# Recognition of SETMAR by a nanobody

The target is the histone-lysine N-methyltransferase SETMAR from Aculeata, possibly a single domain of it: MSAAYTKRLEAVFLRCHPKGPKLSFTSAAKYLHKSTQFVKKWVERYKETKNVDDLPNRGLKQSSDIRENKMILRLFEKNPTLSLRKGQAFLARKGINVGITTLKRRLDEHGVKWHST

The starting binder is a nanobody, numbered sequentially along its chain: QVQLQESGGGLVQAGGSLRLSCTYSGQTSSILLIGWFRQAPGKERETVATIYIKLGLPQYADAVKGRFTISRDNAKDTVYLEMNSLKPEDTAVYYCASISSSSYGGFYYNWGQGTQVTVSS

Folding the sequences together gives this model.
């Protein structure tokens, strides 16, 4: 995980996570050595998308996508020989309905490998 | 993933003291917060004390303020809970838990197995 991405998540945690310290925008910015605009940007991004990805990112992620993405990524991390179609079928049995193109995109965005052949 | 192992539980008389330890390992650089949660029989799990790893800031539940102290040993990757002036109401299974950042966006919990603390009258 890049240092830049880590600071985005830290800003969210410090400012607004239910279990976080709930620092002001100014205090969180000071701790991170960032501007208050940085903290506001990523807090608002997280509230809208439940991630801190750059925009315009295709298909703004809904709050439920975080749980689904965790299941998708964990499945392929634990099963590196799994094909996209077999993974899709497994996820469908768990109630996660995702197209092959979307599945491939989510894995690629997070650097997770899958069996192509 | 982060792995957590608790120790130090046991039986103690009311007014007594115990020290719990939690050793953490694995992807520890992802840890934002670590601390202690407890669950008494028939009750929901509740927060006891937490520490924000990078800030070193402790937080306490009202029921334990002034009696419990959370601290961290930076060299040993260990968090401690010093429990003083123990009461029968403190009887519970105590869990070490962490909140970590995910490289996939968002946050997740890791939980230890728990250690029993029993305070007799």
């Amino acid at each position: 995980m890049s240092a830049a991405y880590t600071k985005r998540l830290e800003a969210v945690f410090l400012r607004c996570h239910p279990k976080g310290p709930k620092l002001s925008f100014t205090s969180a910015a000071k701790y991170l050595h960032k501007s208050t605009q940085f903290v506001k940007k990523w807090v608002e991004r997280y509230k809208e998308t439940k991630n801190v990805d750059d925009l315009p990112n295709r298909g703004l992620k809904q709050s439920s996508d975080i749980r689904e993405n965790k299941m998708i990524l964990r499945l392929f991390e634990k099963n590196p020989t799994l094909s996209l179609r077999k993974g899709q079928a497994f996820l469908a049995r768990k109630g996660i309905n995702v197209g092959i193109t979307t599945l491939k995109r989510r894995l690629d965005e997070h650097g997770v490998k899958w069996h192509s052949t | 993933q982060v792995q957590l192992q608790e120790s130090g539980g046991g039986l103690v008389q009311a007014g007594g003291s115990l020290r719990l330890s939690c050793t953490y390992s694995g992807q520890t650089s992802s840890i934002l917060l670590i601390g202690w949660f407890r669950q008494a029989p028939g009750k929901e799990r509740e927060t006891v004390a937490t520490i924000y790893i990078k800030l070193g800031l402790p937080q306490y539940a009202d029921a334990v303020k002034g009696r419990f102290t959370i601290s961290r040993d930076n060299a040993k990757d260990t968090v401690y809970l010093e429990m003083n002036s123990l009461k029968p109401e403190d009887t519970a299974v105590y869990y070490c838990a962490s909140i970590s950042s995910s490289s996939y966006g968002g946050f997740y919990y890791n939980w230890g197995q728990g250690t029993q603390v029993t305070v007799s009258s």

The site combines helical target residues, including Leu9, Glu10, Phe13, Leu14 and Tyr31, with a loop bearing His17, Lys19 and Pro21. All three nanobody CDR loops contribute. Structures and binding outcomes alike are computed, and none has been checked by experiment. Each mutant is compared with the parent, the best design up to that point.

## p.Tyr52Arg/p.Phe107Leu

This mutant underperforms in silico and cannot be placed reliably on the target. In the parent, CDR2 Tyr52 lies against target Phe13, Gly20 and Pro21, while CDR3 Phe107 nestles among target Leu9, Val12, Phe13, His17 and Tyr46. Losing either aromatic ring could explain the result.

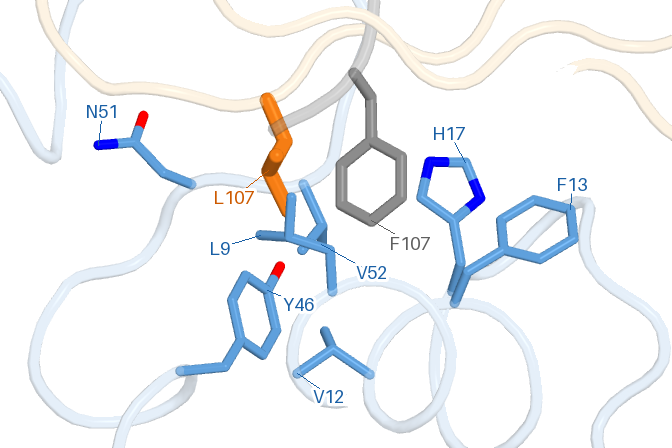
p.Phe107Leu near Leu9, Phe13 and Tyr46, with the old side chain gray, the new one orange and target residues blue. The close-ups each come from a single predicted structure, whose polar contacts are dashed; the text goes by what most predictions agree on, which may be fewer bonds.

## p.Leu55Met

Predicted affinity is essentially unchanged, and the parent stays. In CDR2, methionine keeps leucine's contacts with target Leu14 and Tyr31 but loses Pro21. One flexible nonpolar chain seems able to stand in for another here.

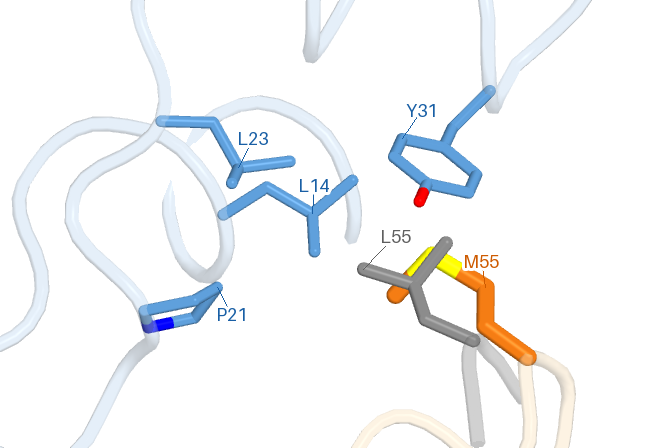
p.Leu55Met with target Leu14, Pro21 and Tyr31.

## p.Leu32Val/p.Gly106Ile/p.Phe107Ala

These changes are predicted to impair binding, and no dependable complex emerges. Valine shortens the CDR1 side chain resting on target Phe13, isoleucine adds bulk near target Leu9 and Tyr46, and alanine removes the ring at binder position 107. The lost ring is a plausible cause, but it is not tested alone.

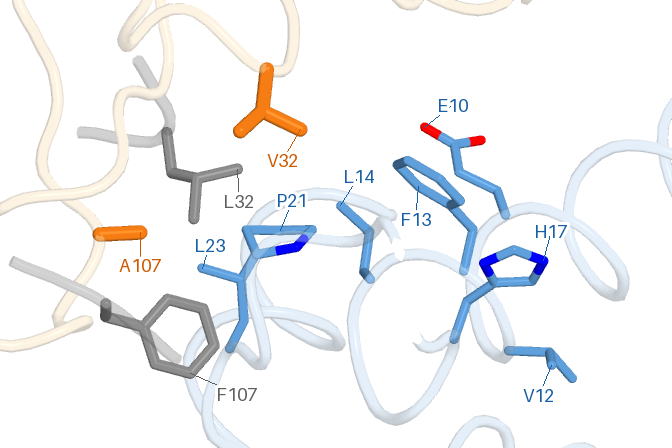
p.Phe107Ala and p.Leu32Val with target Val12, Phe13 and His17.

## p.Ser101Ile

Predicted affinity rises, and this mutant becomes the parent. The CDR3 serine contacted only target Leu9, whereas isoleucine also reaches Met1 and Thr6. A branched hydrocarbon probably covers this largely nonpolar patch better than a small hydroxyl does.

The nanobody also shifts. Its Tyr52 leaves the target loop for Leu14 and a hydrogen bond to Glu10, and its Gln59 takes over bonding to the target Lys19 backbone.

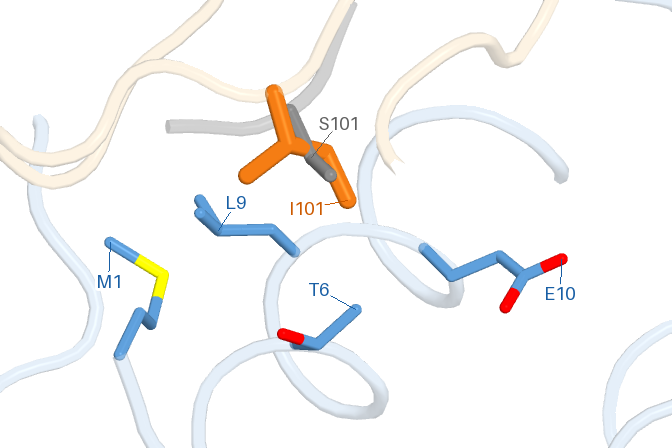
p.Ser101Ile with target Met1, Thr6, Leu9 and Glu10.

## p.Ser102Tyr/p.Gly105Ser

The pair underperforms in silico and is dropped. Both CDR3 positions originally graze the target's N-terminal end. Tyr102 finds no lasting partner, and Ser105 only skims other regions. Binder Gln59 loses its hydrogen bonds to the target loop backbone, which may outweigh the packing gained elsewhere.

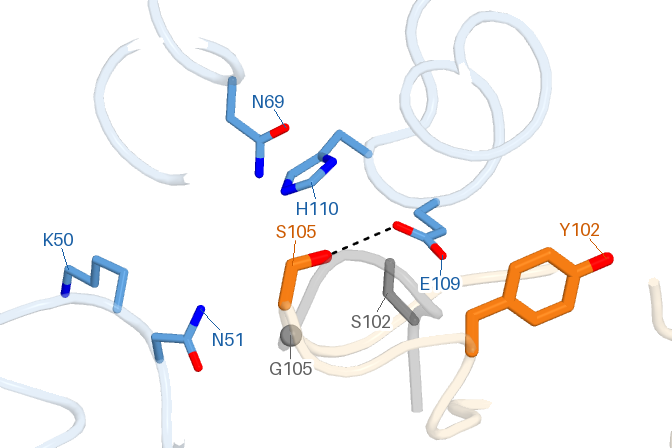
p.Gly105Ser and p.Ser102Tyr near target Lys50, Asn51 and Glu109, with the old binder overlaid on the new pose.

## p.Leu55Phe/p.Ser103Lys/p.Tyr104Trp

Predicted affinity falls, so the parent is kept. Phe55 preserves the contact with target Tyr31, and Lys103 remains peripheral. Trp104 reaches target Asn69, Arg106 and His110, outside the main site. The nanobody moves, bringing its Lys54 near target Lys7, where charge repulsion may contribute.

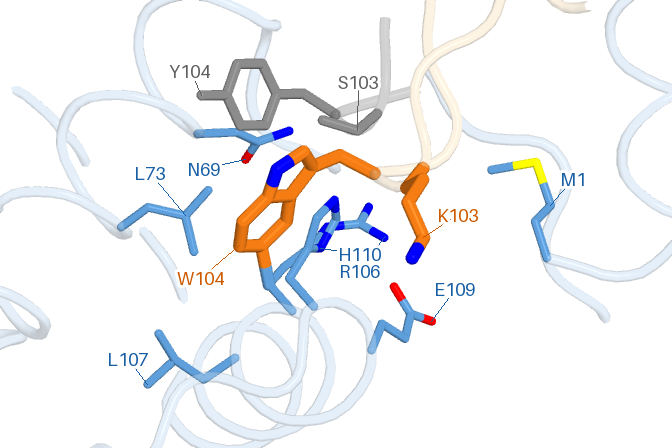
p.Tyr104Trp and p.Ser103Lys with target Met1, Asn69, Arg106 and His110.

## p.Leu32Pro/p.Lys54Tyr/p.Ser103Asn

The combination is predicted to impair binding and leaves the docking uncertain. Proline replaces a leucine lying against target Glu10 and Phe13 and may distort CDR1. In CDR2, tyrosine cannot reproduce the salt bridge from Lys54 to target Glu10. Either loss seems likelier to matter than the peripheral change at binder position 103.

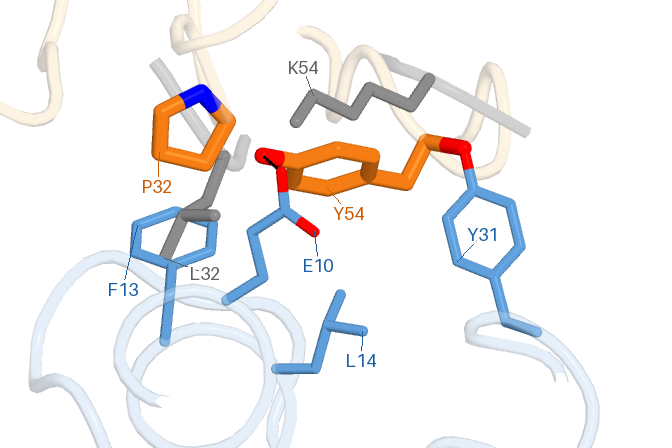
p.Lys54Tyr and p.Leu32Pro with target Glu10, Phe13 and Tyr31.

## p.Thr50Asp/p.Ser103Asn

This mutant underperforms in silico and is set aside. Like the threonine it replaces in CDR2, Asp50 only brushes target Lys19, forming no salt bridge. Asn103 stays marginal to target Met1. The contacts do not explain the decline.

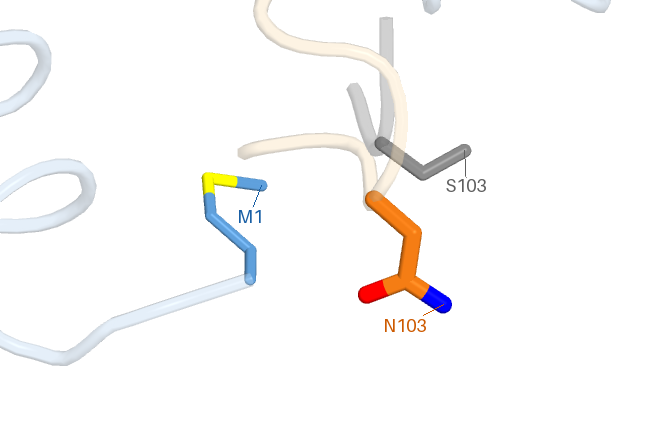
p.Ser103Asn near target Met1, with the old binder overlaid on the new pose.

## p.Leu33Gln/p.Leu55Tyr

The double mutant outperforms the parent in silico and replaces it. In CDR1, Gln33 retains leucine's contact with target Phe13 and trades packing against Lys19 for a hydrogen bond to its backbone. Tyr55 still meets target Tyr31, adds a hydrogen bond to that residue's backbone and reaches Leu14. Binder Leu57 also settles against target Leu23 and Tyr31. Both new side chains combine packing with a polar anchor, though this mutant cannot apportion the credit.

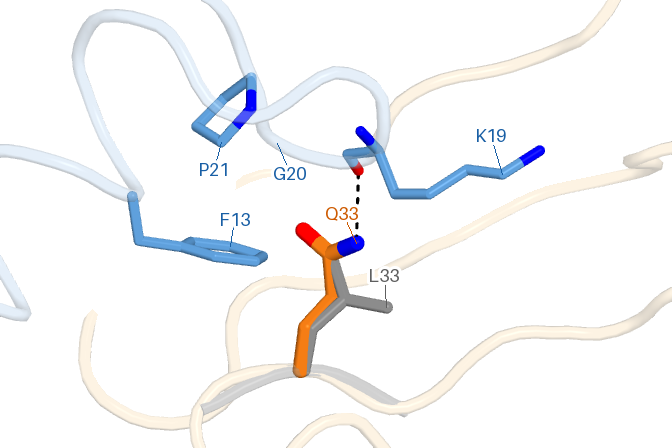
p.Leu33Gln with target Phe13 and Lys19, with the old binder overlaid on the new pose.

## p.Lys54His

Predicted affinity falls sharply, and lysine is retained. Histidine, shorter and mostly uncharged at neutral pH, loses the salt bridge and scarcely reaches target Glu10. New packing by binder Tyr52 and Tyr104 does not compensate, suggesting that the charge pair is a major anchor.

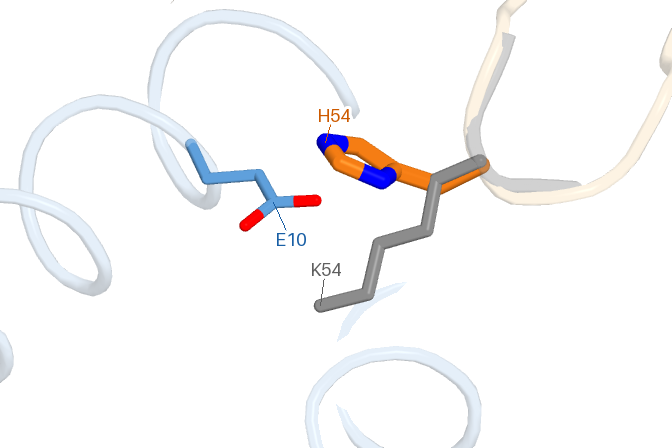
p.Lys54His beside target Glu10, with the old binder overlaid on the new pose.

## p.Gln33Thr/p.Tyr104Gln

The mutant performs on a par with the parent in silico and is not adopted. Thr33 keeps the contact with target Phe13 but loses the bond to the Lys19 backbone, while binder position 104 stays marginal. That bond appears dispensable, at least with the shift in pose seen here.

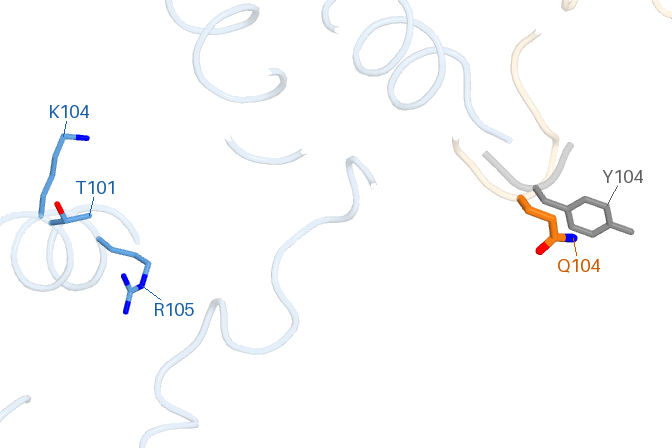
p.Tyr104Gln with target Thr101, Lys104 and Arg105.

## p.Pro58Ile/p.Ser100His/p.Tyr109Asp

These changes are predicted to improve binding, and all pass into the new parent. Binder positions 58 and 100 make no persistent target contact before or after. In CDR3, Asp109 turns a glancing approach to target His17 and Lys19 into a salt bridge with Lys19, which framework Phe37 now also contacts. The charge pair is the likeliest explanation, although indirect effects of the other changes remain possible.

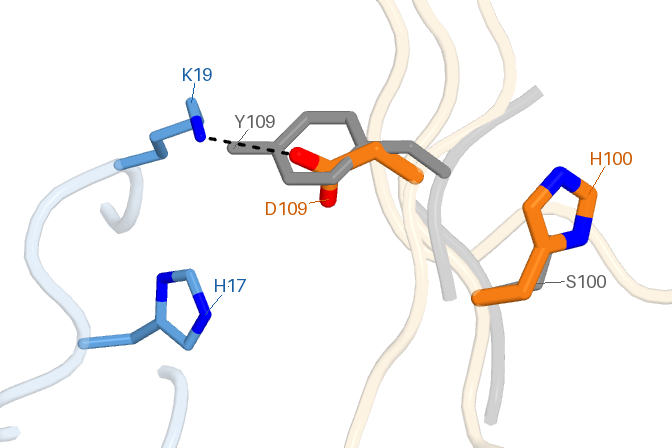
p.Tyr109Asp and p.Ser100His with target His17 and Lys19.

## p.Leu32His/p.Gln59Tyr

The mutant underperforms by a wide margin in silico and is discarded. His32 gives up leucine's contact with target Phe13, while Tyr59 preserves the CDR2 contact with target Pro21. Binder Tyr55 also loses its hydrogen bond. Uncovering part of Phe13 may be costly, but the changes are not separated.

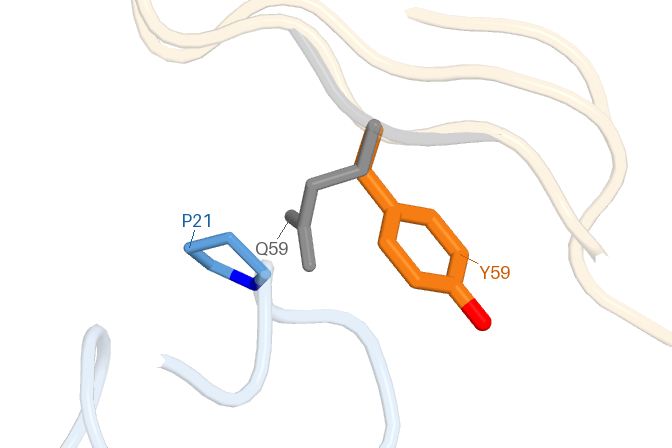
p.Gln59Tyr beside target Pro21, with the old binder overlaid on the new pose.

## p.Gln59Arg/p.Asp109Pro

Predicted affinity falls, leaving the parent in place. Arg59 keeps the contact with target Pro21 and adds a bond to its backbone, but Pro109 abandons the salt bridge to target Lys19. The lost charge pair plausibly outweighs the new bond.

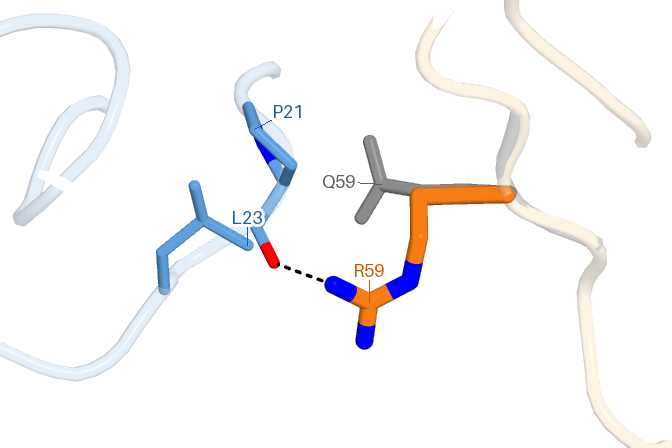
p.Gln59Arg with target Pro21 and Leu23, with the old binder overlaid on the new pose.

## p.Gly105Thr/p.Asp109Glu

This pair is predicted to impair binding and is not kept. Glu109 maintains the salt bridge to target Lys19 and adds packing. The pose shifts, and Thr105 skims target Tyr46 and Glu77 where glycine lay near Met1, Tyr5 and Leu9. CDR3 may need glycine's flexibility here, although the longer acid could also be responsible.

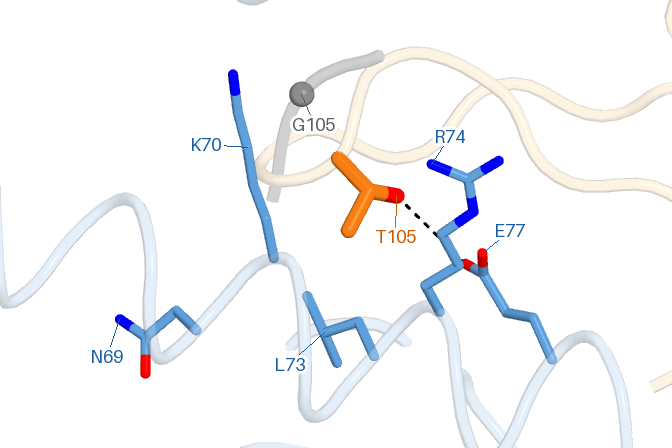
p.Gly105Thr near target Leu73 and Glu77, with the old binder overlaid on the new pose.

## p.Leu57Arg

Predicted affinity drops steeply, so leucine stays. Arginine retains the CDR2 contact with target Tyr31 and adds a hydrogen bond to it, while binder Phe37 loses touch with target Lys19. The contacts explain little of so large a decline. Placing a charge against this hydrophobic surface may cost more than the bond repays.

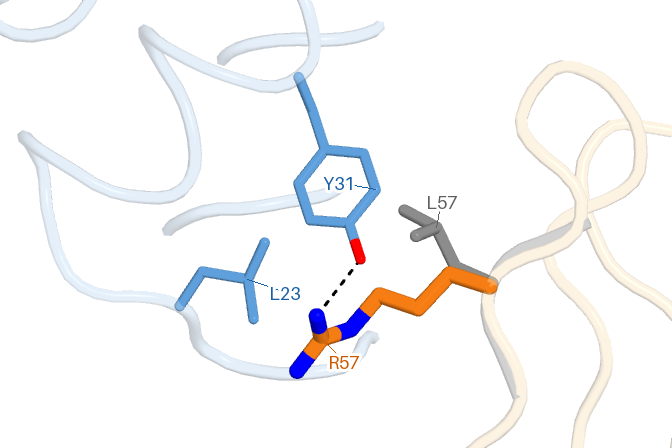
p.Leu57Arg with target Leu23 and Tyr31, with the old binder overlaid on the new pose.

## p.Gln33Leu/p.Tyr55Leu

Restoring both leucines underperforms in silico, and the parent stands. They still contact target Phe13 and Tyr31, respectively, but cannot hydrogen-bond through their side chains to the Lys19 and Tyr31 backbones. Packing alone seems insufficient at one or both positions.

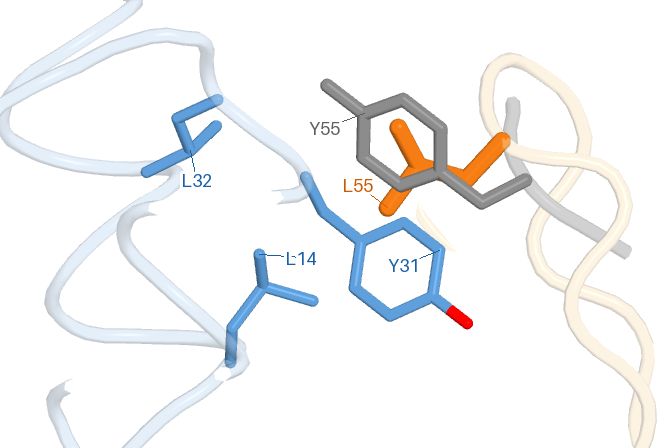
p.Tyr55Leu with target Leu14, Tyr31 and Leu32.

## p.Tyr55Leu

On its own, this reversion is predicted to impair binding, and tyrosine remains. Leucine still lies against target Tyr31 but forfeits the backbone hydrogen bond. This isolates a contribution from Tyr55, probably through its hydroxyl.

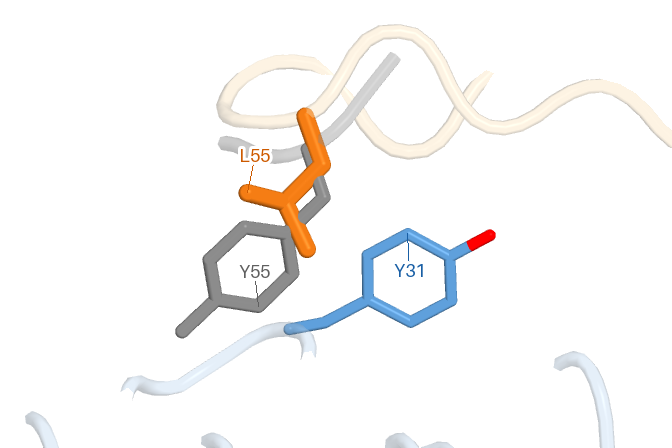
p.Tyr55Leu beside target Tyr31, with the old binder overlaid on the new pose.

## p.Ser30Asn/p.Ser102Glu/p.Tyr104Asp

Predicted affinity falls markedly, and the changes are not retained. CDR1 position 30 stays clear of the target, and Glu102 grazes target Met1 as serine did. Asp104 skirts target Leu73 and Arg74 rather than Met1, without a salt bridge. These faint contacts do not account for the loss, though unpaired acids might unsettle CDR3.

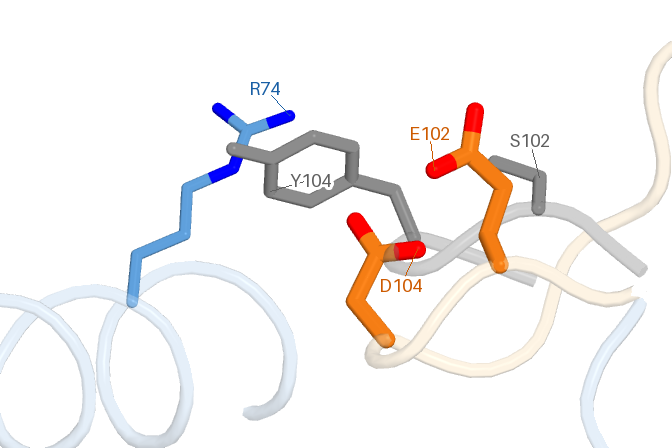
p.Tyr104Asp and p.Ser102Glu with target Arg74, with the old binder overlaid on the new pose.

## The resulting nanobody

The best design carries p.Leu33Gln/p.Leu55Tyr/p.Pro58Ile/p.Ser100His/p.Ser101Ile/p.Tyr109Asp. It far outperforms the starting nanobody in silico, although its modelled interface is only moderately certain.

Its sequence is: QVQLQESGGGLVQAGGSLRLSCTYSGQTSSILQIGWFRQAPGKERETVATIYIKYGLIQYADAVKGRFTISRDNAKDTVYLEMNSLKPEDTAVYYCASIHISSYGGFYDNWGQGTQVTVSS

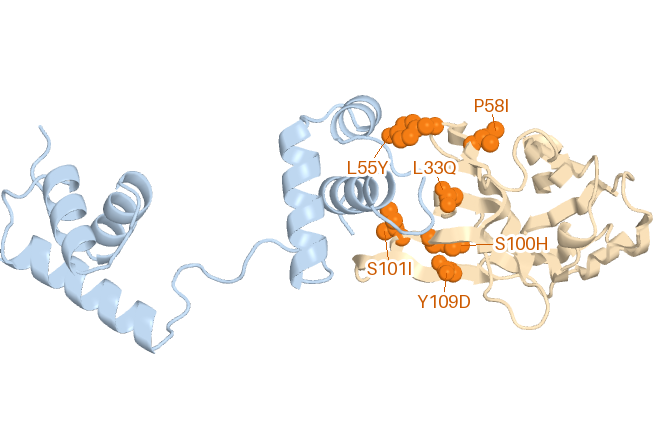
The final complex, with the target pale blue, the binder pale orange and side chains that differ from the start as orange spheres.

## What this target asks of a binder

The predictions favor a hydrophobic center flanked by complementary charges. Binder Leu32, Tyr52, Ile99 and Phe107 surround target Phe13, and Ile101 covers target Met1 and Leu9. At target Tyr31, the preferred partners are nonpolar Leu57 and Tyr55, which both packs and bonds to the backbone. Binder position 33 contacts Phe13 and appears to accept glutamine or threonine.

Target Glu10 favors lysine at binder position 54. Target Lys19 appears to favor an acid at position 109, though that change is never tested alone.

The clearest changes to avoid are histidine at binder position 54 and arginine at 57. Evidence from combined changes also argues against replacing binder Leu32, Gly105 or Phe107, and against adding unpaired acids to the CDR3 tip. An extra hydrogen bond is no guarantee of better predicted binding when the side chain is otherwise ill suited to its surroundings.